A tyrosine on one helix of an excisionase from Lachnospiraceae offers an aromatic ring and a hydroxyl group to a prospective partner. This protein is the target, and the sequence shown may be a single domain of it.

Target sequence: MYTHHNKEFDVRISEKPTLTVYEAAAYTGIGIEKLVKISEEPGTDLVIFVGKKRLFKRKKLEEFLETHDSA

Starting 79-residue minibinder: SALLRAYRIGRQGVPDVIADPEEPPYLIDLVIMYLEQLLRRVRRAPPSRETRRIRRRTRRLLRRIRRYKRRRARAAAAQ

Modelled complex:
């Protein structure tokens, strides 16, 4: 399913400026728990919070991947 | 613990999806997949009071979001 249909998710996700952790994991291939841990490191600037809701900044996430080869 | 952290992520994800009917339907499926994976991890873990509590509550979250998915599907079909 996801190997054939990831393009549909990727297109919609690639248009969103903020992503839930579930979307960020689908977009990057990085595990949800690892993304949370990365977002909690000082100075990463990957997330904003709306209340308790953690939202990943898509462009910052893309930049993170470009600067961390083994991400 | 890692299981408790994983559970807390899922616990927040279900109300986030349910509270916002404008969220795309695929997000419901992503949350379901996460909870199903979590449940498999909990079932493989050594039995403890914590793992039994997490299993029970994860199953409850799954029932809640699956019910919501069915309601969304019925509402879409009625339009």
């Amino acid at each position: 399913m996801y190997t054939h249909h990831n393009k549909e998710f990727d297109v919609r996700i690639s248009e969103k400026p903020t992503l839930t952790v579930y979307e960020a994991a689908a977009y990057t291939g990085i595990g949800i728990e690892k993304l949370v841990k990365i977002s909690e490191e000082p100075g990463t600037d990957l997330v904003i919070f709306v209340g308790k809701k953690r939202l990943f900044k898509r462009k910052k996430l893309e930049e993170f991947l470009e600067t961390h080869d083994s991400a | 613990s890692a299981l408790l952290r994983a559970y807390r992520i899922g616990r927040q994800g279900v109300p986030d999806v349910i509270a916002d009917p404008e969220e795309p339907p695929y997000l419901i499926d992503l949350v379901i997949m996460y909870l199903e994976q979590l449940l498999r991890r909990v079932r493989r873990a050594p039995p403890s009071r914590e793992t039994r509590r997490i299993r029970r509550r994860t199953r409850r979250l799954l029932r809640r979001i699956r019910r919501y998915k069915r309601r969304r599907a019925r509402a879409a079909a009625a339009q």

All structures and binding outcomes here come from computation, not experiment. That tyrosine, target Tyr22, initially contacts binder Ile9 in helix 1 and Leu30, Val31 and Tyr34 in helix 2. Each design modifies the incumbent, the best binder so far, and is compared with it. Substitutions always refer to the binder.

Q12E, P24E and R41H together may render the binder far less potent, and the model finds no reliable bound arrangement. Binder Gln12 in helix 1 and Pro24 in the loop only graze the target, whereas Arg41 in helix 2 forms a salt bridge with target Glu33. Histidine is shorter and mostly uncharged, so losing that bridge is one possible cause. The starting design remains the incumbent.

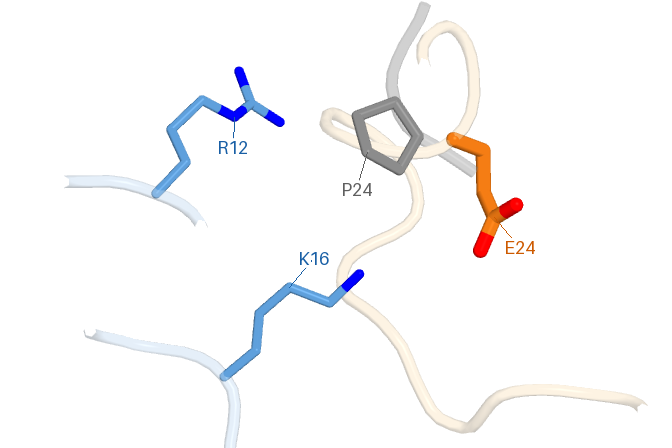
P24E near target Arg12 and Lys16, with the variant laid onto the earlier pose (old side chain gray, new orange, target residues blue). Here and below, any dashes link polar atoms that lie close in one sampled model; the discussion ignores those that don't recur across predictions.

The predicted outcome of D29K, V31K and M33V, all in helix 2, is a large loss of binding. Binder Asp29 and Met33 have no persistent target contacts, but Val31 rests against target Tyr22. A charged lysine may suit that nonpolar contact poorly, although the new complex is too uncertain to show this. None is retained.

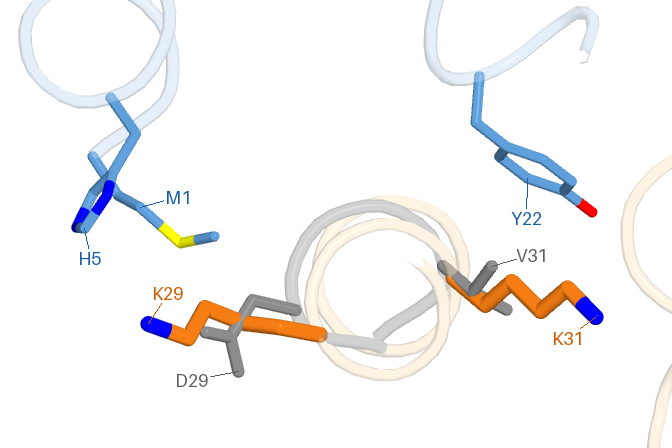
V31K and D29K, with target Met1, His5 and Tyr22.

Where P24D and D29T are made, the binder's predicted affinity slips, and the pair is discarded. Binder Pro24 lightly brushes target Arg12 and Lys16, and Asp29 has no regular partner. With no dependable placement for the variant, the contacts do not explain the decline.

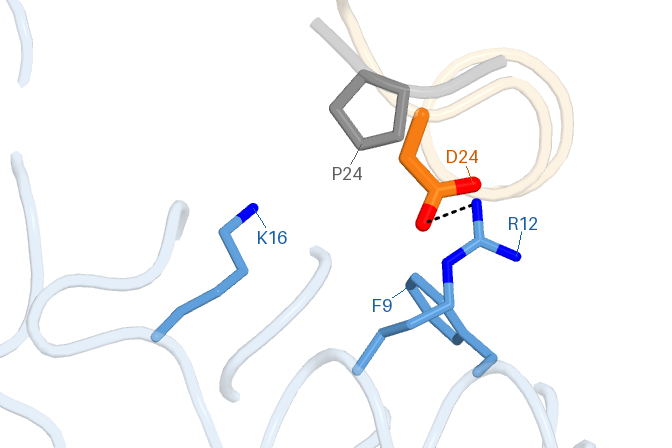
P24D, with target Phe9, Arg12 and Lys16.

Model output for P24D with L27V indicates improved binding. In the binder loop, Asp24 packs against target Phe9 and forms a salt bridge with Arg12, which proline cannot do. In helix 2, Leu27 touched target Glu23, while the smaller Val27 also meets Phe9 and Tyr22. Binder Met33 gains contact with target Met1, but binder Tyr26 loses target Arg12, Ile13 and its hydrogen bond to Glu23, and the Glu23 residues of both chains come close.

The new charge pairing and aromatic packing plausibly outweigh these costs. Since P24D also appears in the preceding design, its value may depend on the accompanying substitution. This design becomes the incumbent.

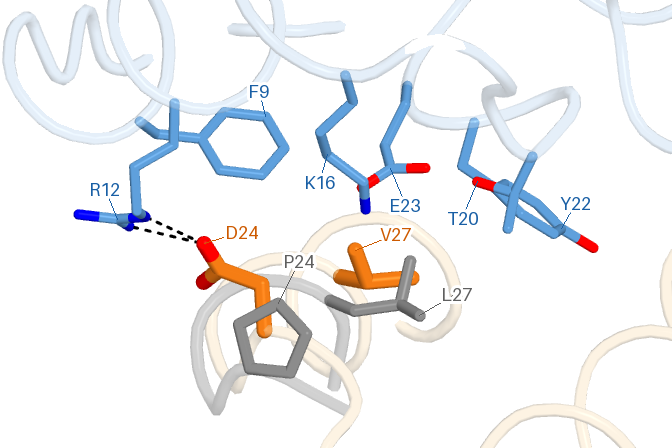
L27V and P24D, with target Phe9, Arg12, Lys16, Thr20, Tyr22 and Glu23.

A6M and L30F may leave the binder much less potent than the incumbent, and no credible complex emerges. Binder Ala6 in helix 1 lies against target Glu33, and Leu30 contacts target Phe9 and Tyr22. Both replacements add bulk at existing contacts, so either could cause crowding. Neither is kept.

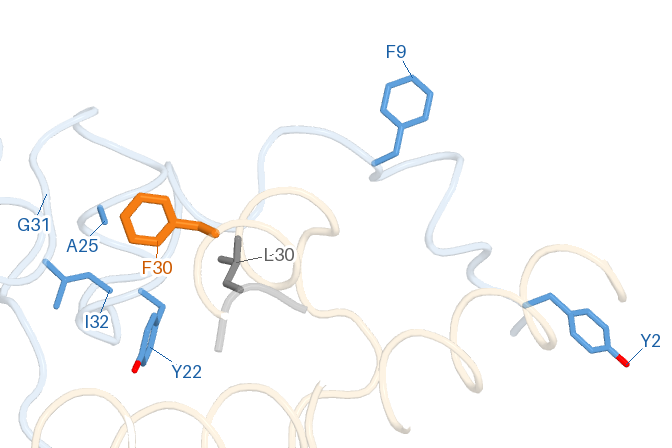
L30F, with target residues including Phe9, Tyr22 and Ile32.

The computed outcome of Y26Q, L30I and R41K is a steep loss of binding, with the binder's position unresolved. Binder Tyr26 in the incumbent lies against target His4, Asn6 and Phe9, and glutamine removes its ring. Isoleucine alters the shape presented to target Phe9 and Tyr22, while lysine shortens the reach toward Glu33. These effects cannot be separated, and the incumbent stands.

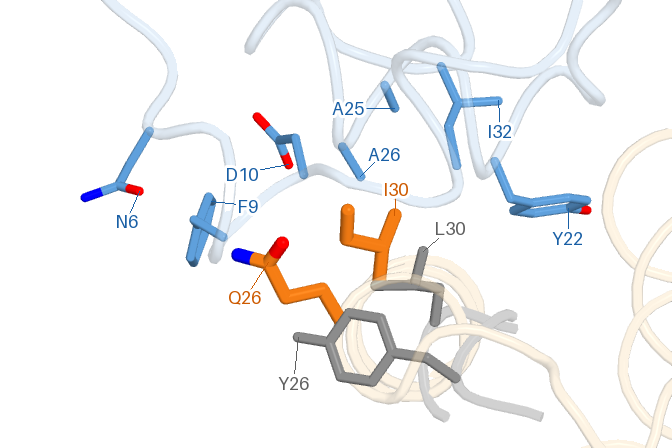
L30I and Y26Q, with target residues including Asn6, Phe9 and Tyr22.

Where D24S and Y34K are introduced, modelled affinity falls sharply. Serine lacks the charge that pairs binder Asp24 with target Arg12, and lysine lacks the ring that binder Tyr34 lays against target Tyr22 and Ile32. Either loss could explain why no trustworthy complex results. Both substitutions are dropped.

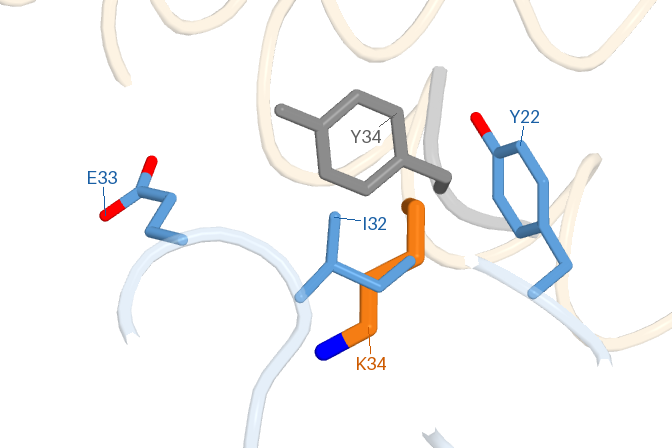
Y34K, with target Tyr22, Ile32 and Glu33.

For A2E and D16E in helix 1, the model reports severely impaired binding and no well-defined complex. Binder Ala2 skims target Glu33, so a glutamate there might be repelled. Binder Asp16 contacts target Lys53, and its replacement keeps the charge but lengthens the side chain. The cause remains uncertain, and the incumbent is unchanged.

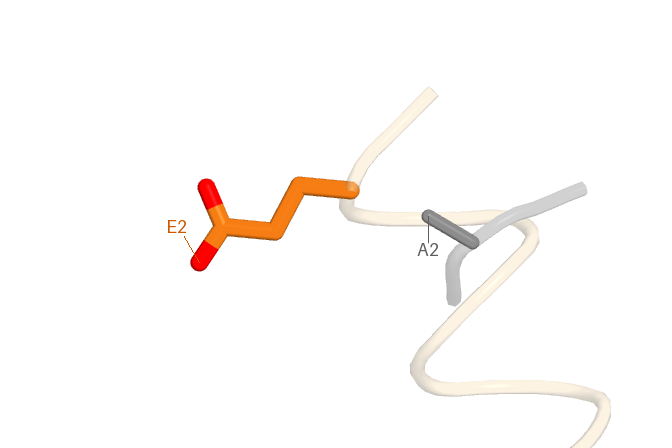
A2E, with the variant laid onto the earlier pose and no target residue near enough to draw.

R11L and P15R may make the binder more potent, according to the prediction. Neither helix 1 position holds a lasting target contact before or after. Elsewhere, binder Tyr34 gains a hydrogen bond to target Glu33, while binder Ile9 loses target Ile32 and binder Met33 loses target Met1. The benefit is probably indirect, perhaps because replacing proline lets the helix settle differently, though the pair is not separated. Both substitutions enter the incumbent.

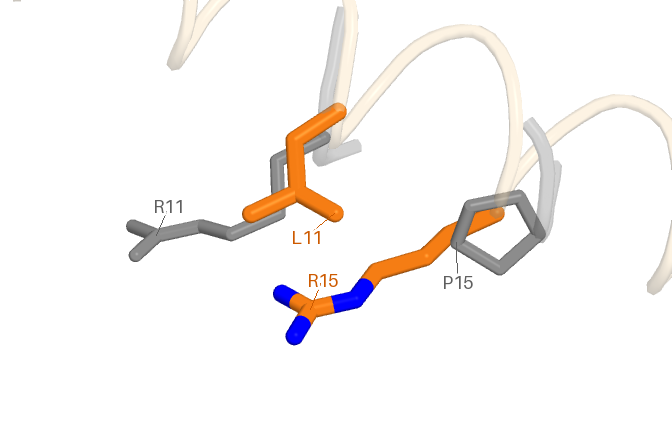
R11L and P15R, with no target residue near enough to draw.

The expected outcome of L30F with R41Q is a major loss of binding, without a reliable placement. Phenylalanine again enlarges the binder side chain facing target Phe9 and Tyr22, and neutral glutamine cannot form a salt bridge with target Glu33. Both designs containing L30F fare badly, but each carries another substitution. The pair is set aside.

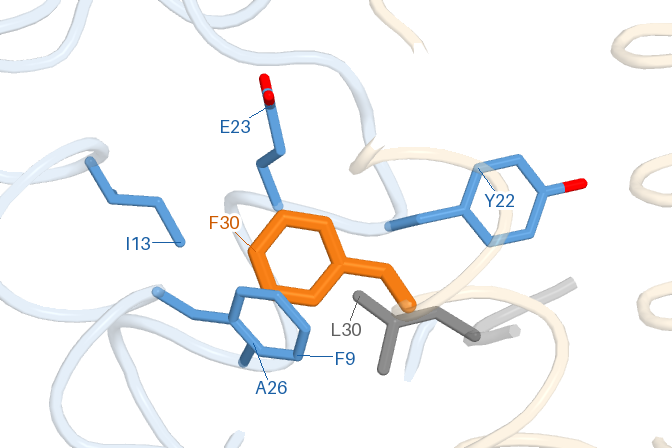
L30F, with target residues including Phe9, Tyr22 and Glu23.

Where E23I and Y34I are combined, predicted affinity drops steeply and the bound geometry becomes uncertain. Isoleucine at loop position 23 removes a like charge near target Glu23, but also the partner for a salt bridge with target Lys53. At position 34 it removes both the ring against target Tyr22 and Ile32 and the hydroxyl available to Glu33. These losses may dominate, and neither substitution is adopted.

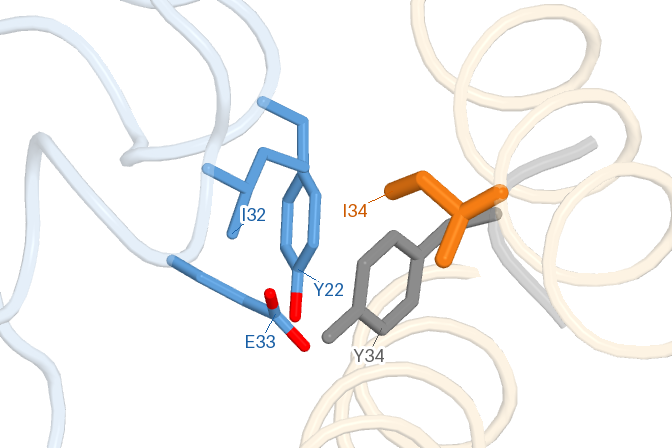
Y34I, with target Tyr22, Ile32 and Glu33.

Model output for A6S and R41L is greatly impaired binding, again with no convincing complex. Binder Ala6 now makes only glancing contact with target Glu33, and serine adds little bulk. Leucine cannot replace the salt bridge from binder Arg41 to that glutamate, making it the likelier, though unproven, cause. The incumbent stays.

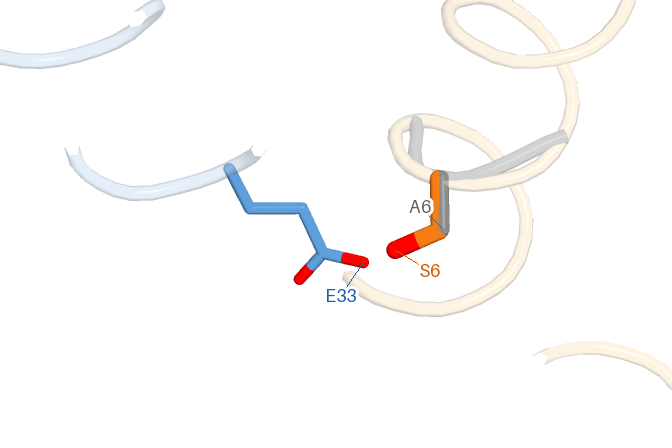
A6S near target Glu33, with the variant laid onto the earlier pose.

D16Y, E23K and M33W may render the binder far less potent, and the model cannot place it with confidence. Binder Asp16 and Glu23 both meet target Lys53, so the substitutions remove one nearby negative charge and reverse the other. Tryptophan also adds bulk where binder Met33 brushes target Met1 and His4. Repulsion from Lys53 is a plausible contributor. None carries forward.

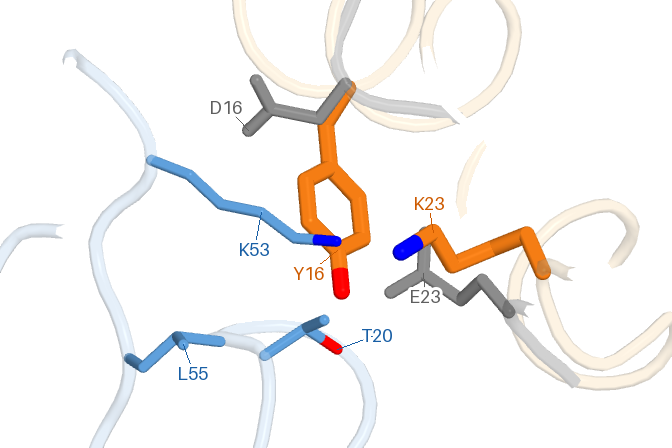
D16Y and E23K near target Thr20, Lys53 and Leu55, with the variant laid onto the earlier pose.

The predicted outcome of E23D and Y26R is a large loss of binding, accompanied by a shift of the binder. Binder Asp23 preserves the salt bridge with target Lys53. Binder Tyr26 had hydrogen-bonded to target His4 and packed against His4, Asn6 and Phe9, whereas Arg26 bonds to the backbone of target Val11. Binder Asp24 loses target Arg12 and Phe9, and Val27 also loses Phe9. The new bond apparently cannot compensate for this disruption, and the pair is discarded.

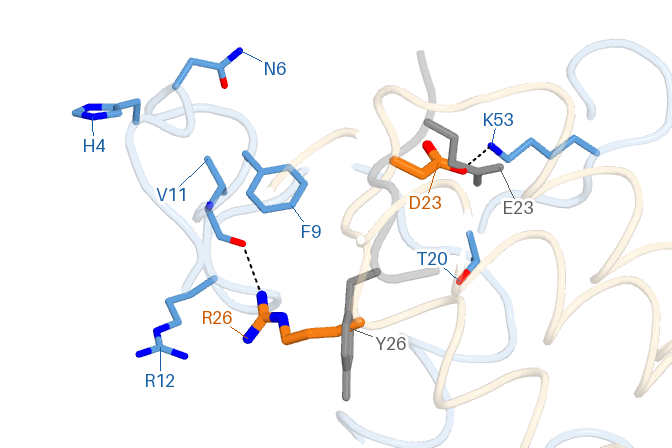
Y26R and E23D, with target residues including Phe9, Val11, Arg12 and Lys53.

Where Y26H and R41K are made, computed affinity declines sharply. Binder His26 keeps the packing against target His4, Asn6 and Phe9 but loses the hydrogen bond to His4. Binder Lys41 only grazes target Glu33, although binder Tyr34 gains packing there. Preserving a ring and a charge thus appears insufficient, perhaps because both replacements are shorter. The incumbent is retained.

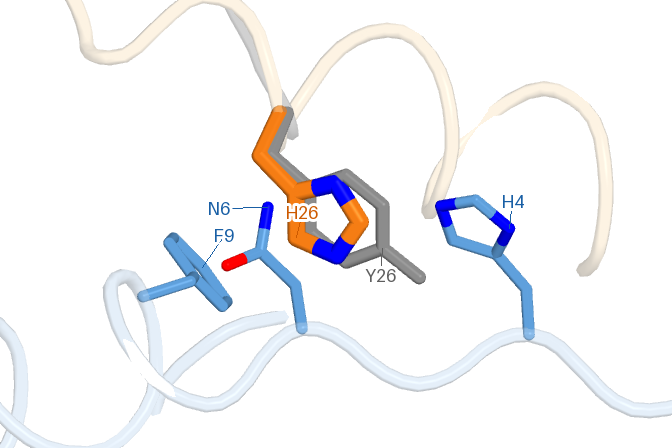
Y26H, with target His4, Asn6 and Phe9.

For D16N and E23R, the model predicts heavily impaired binding and yields no dependable complex. Asparagine neutralizes binder Asp16 beside target Lys53, and arginine turns that lysine's salt-bridge partner positive. As with D16Y and E23K, the result suggests a preference for negative charge here without showing which position matters more. Neither is kept.

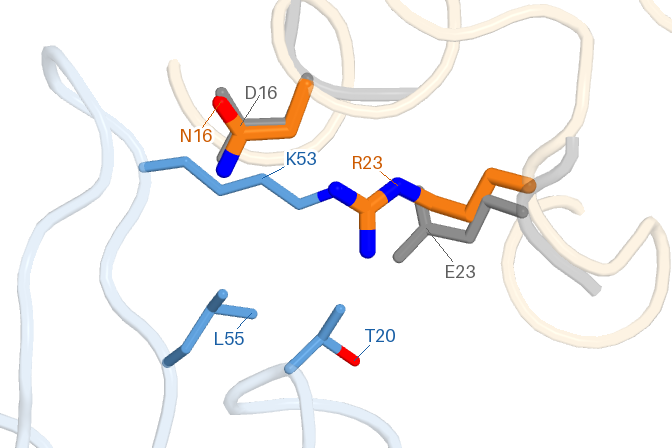
E23R and D16N near target Thr20, Lys53 and Leu55, with the variant laid onto the earlier pose.

D20W, D29T and M33Q may render the binder more potent in the model. In the loop, binder Asp20 had formed a salt bridge with target Lys53, while Trp20 packs against target Val50 and Lys53. Its broad ring suits valine and the hydrocarbon portion of lysine. Binder Thr29, like Asp29, has no persistent contact, and Gln33 gives up the faint contacts of Met33. Binder Val27 regains packing against target Tyr22. Tryptophan offers the most direct explanation, but its contribution is not isolated. All three substitutions join the incumbent.

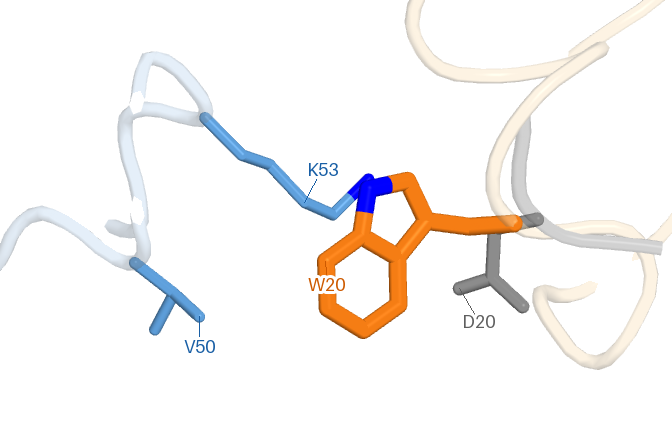
D20W, with target Val50 and Lys53.

This design is the best overall, combining R11L, P15R, D20W, P24D, L27V, D29T and M33Q. It is predicted to bind far better than the starting minibinder, with a confidently modelled interface.

Final sequence: SALLRAYRIGLQGVRDVIAWPEEDPYVITLVIQYLEQLLRRVRRAPPSRETRRIRRRTRRLLRRIRRYKRRRARAAAAQ

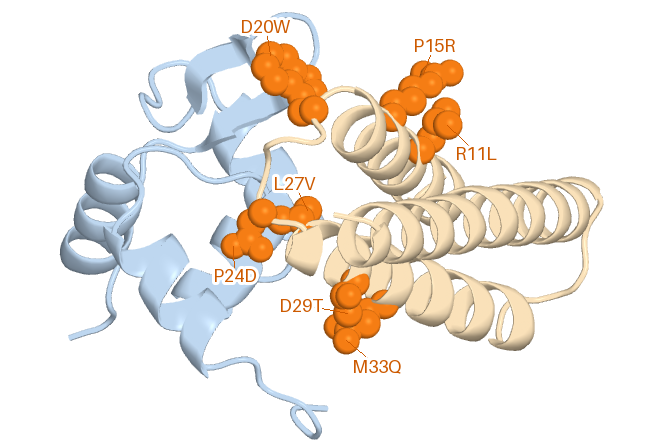
The final complex, with the target pale blue, the binder pale orange and side chains that differ from the start as orange spheres.

The predictions favor a nonpolar binder surface around target Tyr22 and Phe9, supplied by Val27, Leu30 and Val31 and flanked by the rings of Tyr26 and Tyr34. Binder Ile9 adds a backbone hydrogen bond to target Tyr22 and packing against Val36. Target Glu33 appears to suit the long, positive Arg41, a hydrogen bond from Tyr34 and the small Ala6. On the basic side of the site, the favored binder places Asp24 against target Arg12, Glu23 by Lys16 and Lys53, Asp16 by Lys53, and Trp20 across Val50 and Lys53.

Because substitutions are only tested in groups, the warnings are provisional. The predictions argue against replacing binder Arg41 or either flanking tyrosine, enlarging Leu30, placing charge at position 31, or making position 23 positive.